Designing a nanobody against a DUF4913 domain-containing protein

The target is a DUF4913 domain-containing protein from the Rhodococcus erythropolis group.

Target sequence: MSFDEEPTADEEPTIDPAFDSVDAFVEGWLSNIINRRINDKNGLKWDPCWWRYPEVDARLTALWWAWETARATVDDGSAMSNWWIHHCDPHMRVLLDADTGPMSGTREDGTWRGHGPLPYEPRPDSDPNQLEQP

Starting nanobody, numbered sequentially along the chain: DVQLQESGGGSVQAGGSLTLSCTASGLTFGGGLMGWYRQAPGKERELIATIFNSGRTTYKDSVQGRFIITRDNTGDNTKSTVTLQMNRLKPEDTAVYYCNTFDAIKLEPTWGQGTRVTVSS

A model of the two together, with the target as the first chain:
Amino acid sequence: MSFDEEPTADEEPTIDPAFDSVDAFVEGWLSNIINRRINDKNGLKWDPCWWRYPEVDARLTALWWAWETARATVDDGSAMSNWWIHHCDPHMRVLLDADTGPMSGTREDGTWRGHGPLPYEPRPDSDPNQLEQP
Amino acid sequence: DVQLQESGGGSVQAGGSLTLSCTASGLTFGGGLMGWYRQAPGKERELIATIFNSGRTTYKDSVQGRFIITRDNTGDNTKSTVTLQMNRLKPEDTAVYYCNTFDAIKLEPTWGQGTRVTVSS
């Protein structure tokens, strides 16, 4: 039994966030602190209208909450370093990838609409009455 | 270290105008996001206006159209002056007004000392 790993079922631990939204986090801090080669021939890809991409929006939202958690962890000086290495870097490696990333087709004229959704086929032999699944 | 100084508070009759100023120093990349909060007696501090380094602004509905936030950064982006022009003031605008920025290195908000605004009927 671990005394330090308490269940949080009824606890609403509220971090007082520095930003009110993922939009504010990206515009107010993230986009200013990350300075890389973007949208040139050998650079990474980033659409300034990142919110139009569901995966980008979802990943940055998760990244923002992980950032707020790390920031609020005052008794662990490694928390923010872990955020960079374990959260930010892996997400940015995916998001900014010019070949396979969700914004990889970004054009200066703004006409690219992103990659399509994952193809899907129903599982064979699933319950014939899927709509009545418990 | 980031330091903020507010000025421009005072007393004014309803319908009048005031201009608040906040000088900020010790900034990283111009402060990124800067804002004005206010706290009326007995109430929680509330965000009323923000301005990003890009110049984009947001406003709380209760001040939209009456208040205008602007900023002017030094060329090296270590200092900024943020201004809140308050027009058509109402008694409900009576509060202590605080300038705020996020310290991008310490990762925590920095607050000014506040400047009092009193709007009389």
């Amino acid at each position: 039994m671990s005394f330090d790993e308490e269940p949080t079922a009824d606890e609403e631990p509220t971090i007082d966030p520095a930003f009110d939204s993922v939009d504010a986090f990206v515009e107010g801090w993230l986009s200013n602190i990350i300075n890389r080669r973007i949208n040139d021939k050998n650079g990474l890809k980033w659409d300034p209208c990142w919110w139009r991409y569901p995966e980008v929006d979802a990943r940055l939202t998760a990244l923002w909450w992980a950032w707020e958690t790390a920031r609020a962890t005052v008794d662990d000086g490694s928390a923010m370093s872990n955020w960079w290495i374990h959260h930010c870097d892996p997400h940015m490696r995916v998001l900014l990838d010019a070949d396979t990333g969700p914004m990889s087709g970004t054009r200066e004229d703004g006409t690219w609409r992103g990659h399509g959704p994952l193809p899907y086929e129903p599982r064979p032999d699933s319950d014939p009455n899927q709509l009545e699944q418990p | 270290d980031v330091q903020l100084q507010e000025s421009g508070g005072g007393s004014v009759q309803a319908g009048g105008s005031l201009t608040l100023s906040c000088t900020a120093s010790g900034l990283t990349f111009g402060g990124g996001l800067m804002g004005w909060y206010r706290q009326a007696p007995g109430k929680e501090r509330e965000l009323i206006a923000t301005i990003f380094n890009s110049g984009r602004t947001t406003y709380k509905d209760s001040v939209q159209g009456r208040f205008i936030i602007t900023r002017d950064n030094t060329g090296d982006n270590t200092k900024s002056t943020v201004t809140l022009q308050m027009n058509r003031l109402k008694p409900e605008d009576t509060a202590v007004y605080y300038c705020n920025t996020f310290d991008a290195i310490k990762l925590e908000p920095t607050w000014g000392q506040g400047t009092r605004v009193t709007v009389s009927s």

All structures here, and all gains, losses and ties, are computed estimates rather than measurements.

What happens when the binder takes F29L/F52L? The pair is predicted to impair binding. F29, in CDR1, rests against the target's N32, and F52, in CDR2, covers the helical target residues A24, E27 and G28. With the leucines, no reliable pose emerges. Lost aromatic surface may be the cause, though either site could be responsible. The starting sequence remains the working design.

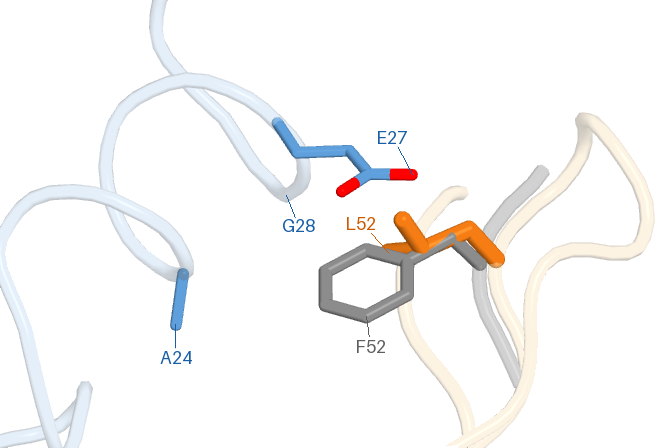
F52L beside the target's A24, E27 and G28, overlaid on the earlier pose, with the old side chain gray, the new one orange and the target blue. The close-ups each come from a single predicted structure, whose polar contacts are dashed; the description keeps to bonds found in a majority of the models.

How does F29N/L107Y compare? It ranks higher and becomes the working design. The binder's N29 replaces simple packing with hydrogen bonds to the backbone of the target's N32 and to its N35. In CDR3, Y107 keeps leucine's contacts with the target's W29, W67, R71 and M80, including a backbone hydrogen bond to R71, and adds a hydrogen bond to W84. Both mutations seem to supply polar partners, but the pose also shifts, and neither can claim the gain alone.

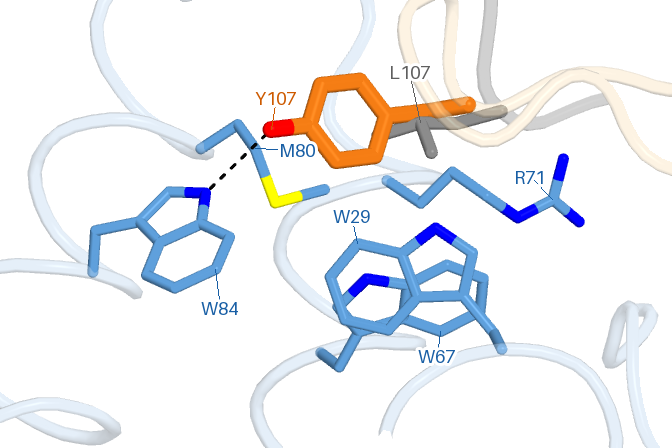
L107Y among the target's W29, W67, R71, M80 and W84.

What does G32Y/R56K do? It is computed to be strongly unfavorable, and no convincing complex forms. The binder's G32, in CDR1, only grazes the target's E27, G28 and N32, while R56, in CDR2, makes a salt bridge with E27. Lysine preserves the charge, so crowding by tyrosine is a tempting, though unproven, explanation.

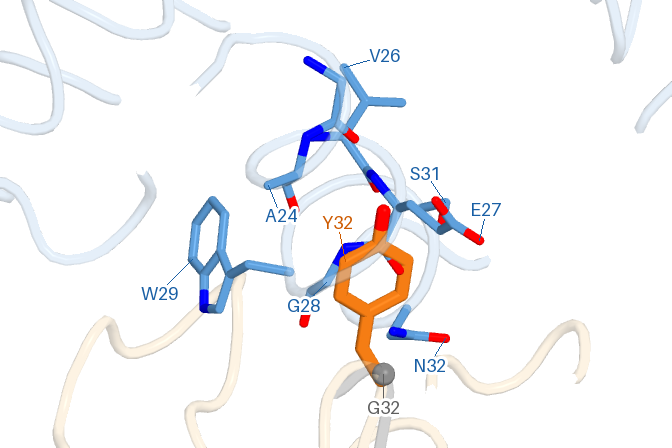
G32Y overlaid on the earlier pose, near the target's E27, G28, N32 and their neighbors.

Where does L33I/F52Y lead? The pair is predicted to be beneficial and is carried forward. In CDR1, the binder's residue 33 moves its packing from the target's F19 to G28, and Y52 covers A24, E27 and G28 as phenylalanine did. The binder's N53 loses a hydrogen bond to the target's N32. These contacts do not explain the gain.

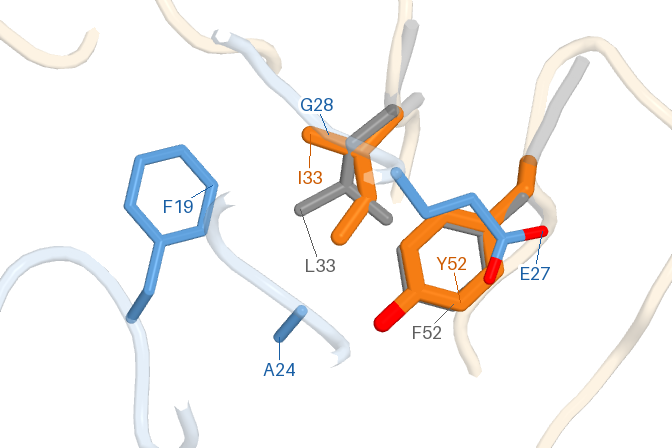
F52Y and L33I with the target's F19, A24, E27 and G28.

What about R56H by itself? It is predicted to improve binding and joins the working design. Histidine still lies against the target's E27, but makes a hydrogen bond in place of arginine's salt bridge. A compact ring may fit here better than a long, flexible cation, so opposite charges need not make the best pairing.

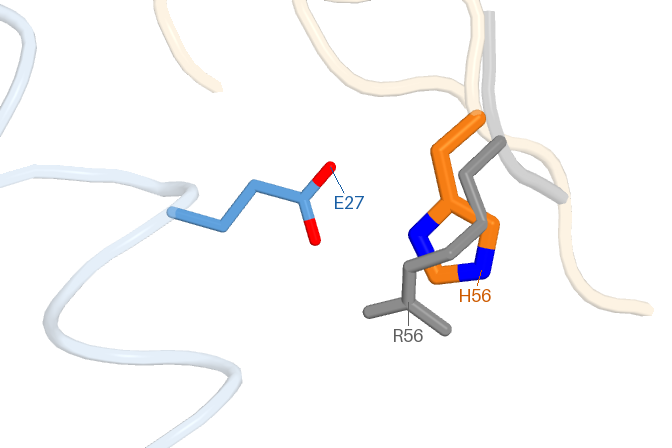
R56H beside the target's E27.

How does A104G/I105V, in CDR3, fare? It ranks lower. G104 retains the backbone hydrogen bond to the target's W29, but V105 loses isoleucine's faint touch on the target's I33, and the binder's N29 no longer bonds to the target's N35. Trimming these side chains may loosen the loop.

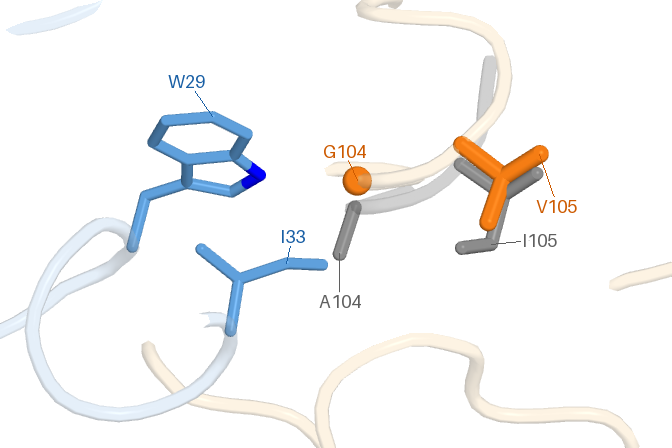
A104G and I105V near the target's W29 and I33.

What follows from N53V/Y107R? The pair is predicted to be very damaging, with no dependable pose. In the working design, the binder's N53, in CDR2, again hydrogen bonds to the target's N32, which a valine side chain cannot do. Arginine at 107 would bring a positive charge into a largely nonpolar patch beside the target's R71. Either could account for the loss.

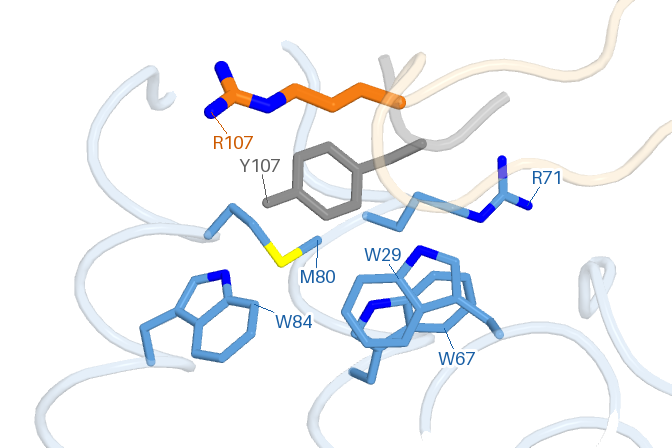
Y107R among the target's W29, W67, R71, M80 and W84.

How does the target receive Y52R/S54G? The variant ranks far lower. R52 gains a salt bridge with the target's E27 but loses tyrosine's packing on G28. Glycine removes the hydrogen bond from the binder's S54 to E27, and H56 lets go of E27 too. The new charge pair, even with some extra CDR1 packing, appears a poor exchange for that network.

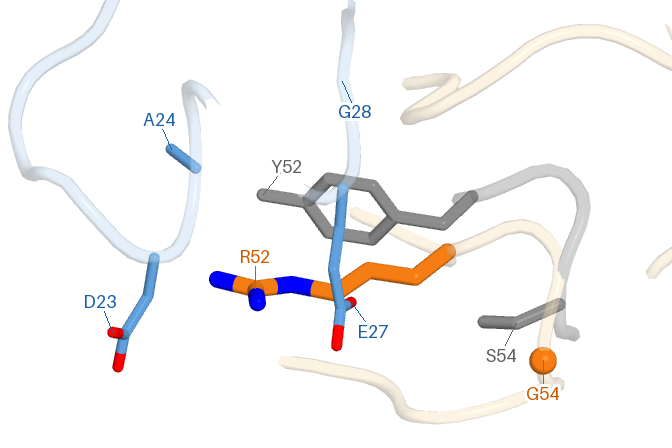
Y52R and S54G beside the target's D23, A24, E27 and G28.

What is the effect of I33A in the binder? It is predicted to be strongly deleterious. In the working design, this isoleucine packs against both F19 and G28 of the target, whereas alanine hardly reaches G28. The binder's Y107 also loses its backbone hydrogen bond to the target's R71, suggesting that bulk at 33 helps seat CDR3 as well.

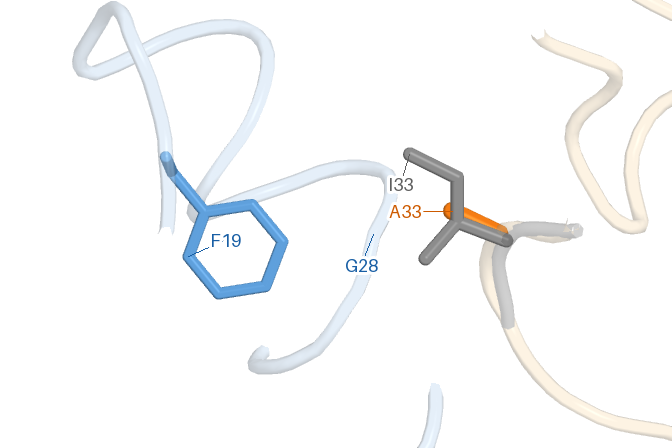
The binder's I33A with the target's F19 and G28.

What comes of G32P/Y107L? The computed result is highly unfavorable. Proline packs against the target's N32, but the binder's N29 loses its bond to the target's N35, perhaps because proline constrains CDR1. L107 keeps tyrosine's packing partners but cannot hydrogen bond to the target's W84.

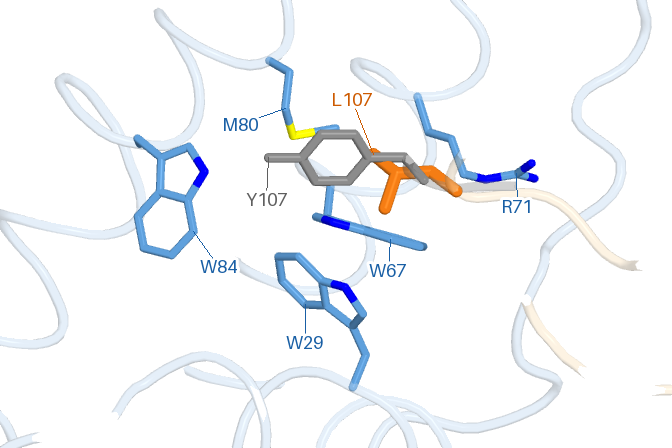
Y107L with the target's W29, W67, R71, M80 and W84.

And G32E on its own? It is predicted to impair binding severely, leaving no credible pose. Here the binder's position 32 alone is responsible. Glycine sits close to the target helix, probably with little room for a side chain, and glutamate could also repel the target's E27.

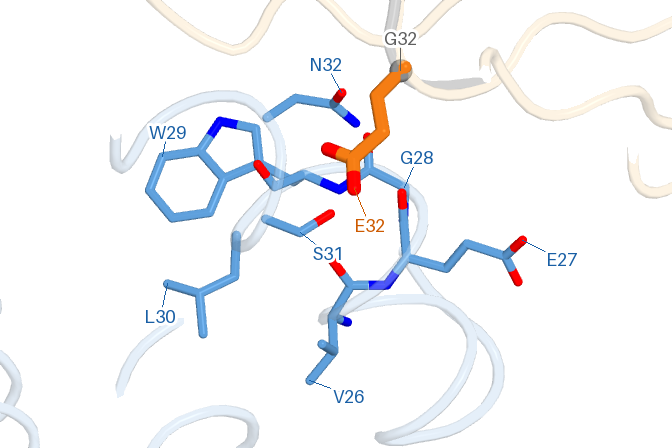
G32E overlaid on the earlier pose, along the target's V26 to N32.

Where does S54R/Y107L land? It ranks below the working design. Despite its charge, R54 finds no lasting partner, and serine's hydrogen bond to the target's E27 is gone. L107 again lacks the bond to the target's W84. As this loss is milder than with G32P/Y107L, proline probably added to the damage in that round.

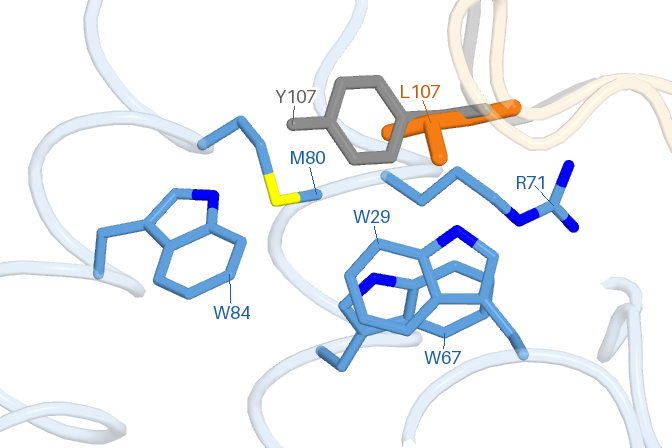
Y107L set against the target's W29, W67, R71, M80 and W84.

What does H56R/F102W bring? It is predicted to be highly damaging. R56 restores the salt bridge with the target's E27, undoing an earlier gain. In CDR3, F102 nestles among the target's A18, F19, W29, W67 and R71. Tryptophan keeps these contacts except W29, and the binder's Y107 loses its backbone bond to R71. The larger ring may fit poorly, though the mutations' shares cannot be separated.

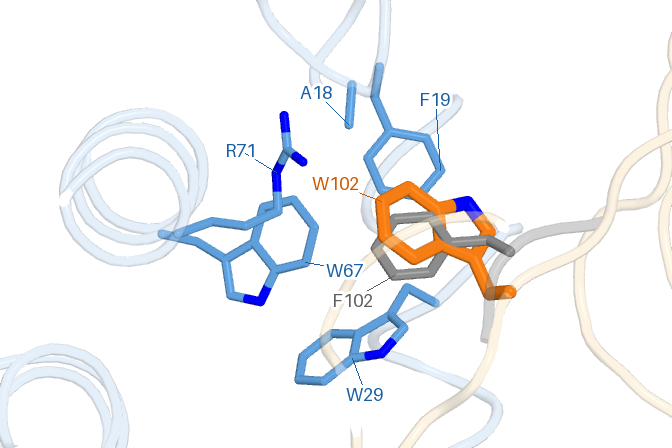
F102W among the target's A18, F19, W29, W67 and R71.

How does Y52G/Y107V turn out? It ranks much lower, and no trustworthy pose is found. The binder gives up the ring covering the target's E27 and G28, along with the ring lying against W29, W67, R71 and M80. Glycine and valine are presumably too small to replace that surface.

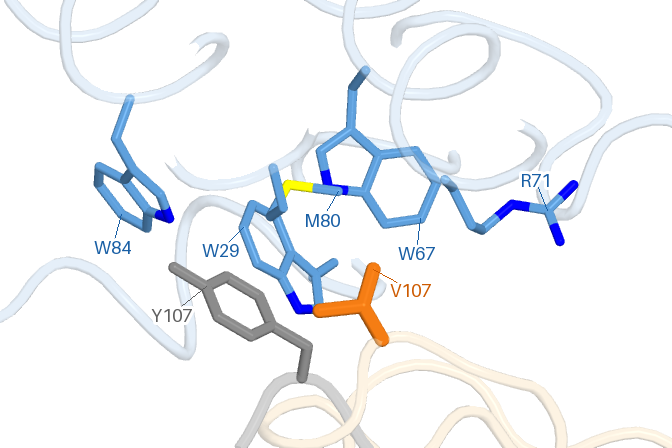
Y107V near the target's W29, W67, R71, M80 and W84.

What happens with A104W? It is computed to be very unfavorable. Tryptophan packs on the target's W29, N32 and I33, but alanine's backbone hydrogen bond to W29 disappears. The binder's N29 and Y107 also lose their bonds to the target's N35 and W84. The bulky ring seems to gain contact by pushing other parts of the interface out of place.

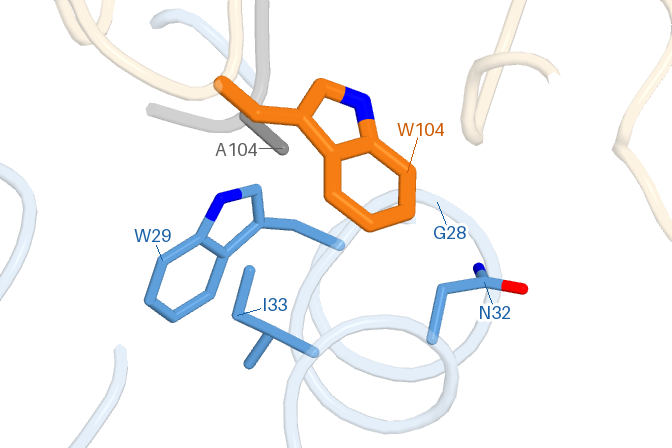
A104W against the target's G28, W29, N32 and I33.

What is the outcome of G32Q/Y52T? The pair is predicted to be severely deleterious, with no well-defined complex. Threonine removes the ring over the target's E27 and G28. Glutamine is uncharged, so its failure at the binder's position 32 would fit a lack of space, although the threonine clouds that inference.

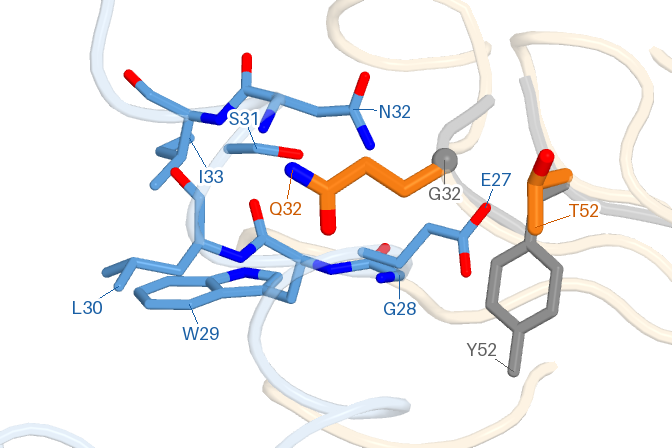
Y52T and G32Q overlaid on the earlier pose, along the target's E27 to I33.

How does N29L/Y52H compare? It ranks far lower. The binder's L29 loses asparagine's hydrogen bonds and makes no stable contact. The pose shifts, with H52 leaving the target's G28 to pack on E27, S31 and N32 and hydrogen bond to S31. The binder's I33 and N53 gain backbone bonds, but its S54 and H56 release the target's E27, apparently the greater cost.

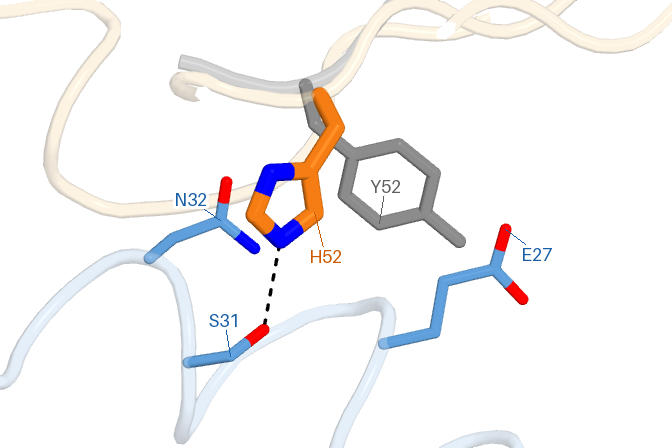
Y52H with the target's E27, S31 and N32, the old binder overlaid on the new pose.

The best design overall carries F29N/L33I/F52Y/R56H/L107Y. It ranks far above the start, and its predicted interface is moderately confident.

Final sequence: DVQLQESGGGSVQAGGSLTLSCTASGLTNGGGIMGWYRQAPGKERELIATIYNSGHTTYKDSVQGRFIITRDNTGDNTKSTVTLQMNRLKPEDTAVYYCNTFDAIKYEPTWGQGTRVTVSS

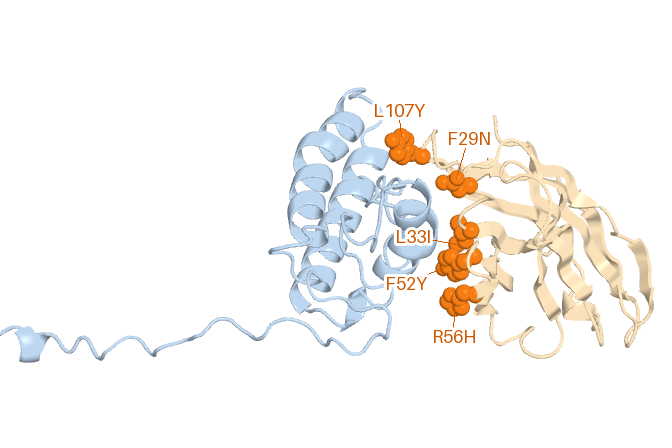
The final complex, with the target pale blue, the binder pale orange and side chains that differ from the start as orange spheres.

For this target, the predictions favor a CDR3 that fills the patch around the target's W29, W67 and R71, with phenylalanine at 102 and tyrosine at 107, whose hydroxyl can reach the target's W84. Alanine suits 104, where the backbone bonds to W29. Along the target helix bearing E27 and G28, they favor a bulky aliphatic residue such as isoleucine at binder position 33 and tyrosine at 52. Compact polar side chains complete the interface: the binder's S54 and H56 for the target's E27, and asparagines at 29 and 53 for its N32, with the former also reaching N35.

The predictions argue against replacing the binder's G32, shrinking its I33, putting a large ring at 104, or using arginine to pair with the target's E27. Replacing either tyrosine also looks risky, though that evidence, like the case for F102 and S54, comes only from paired mutations.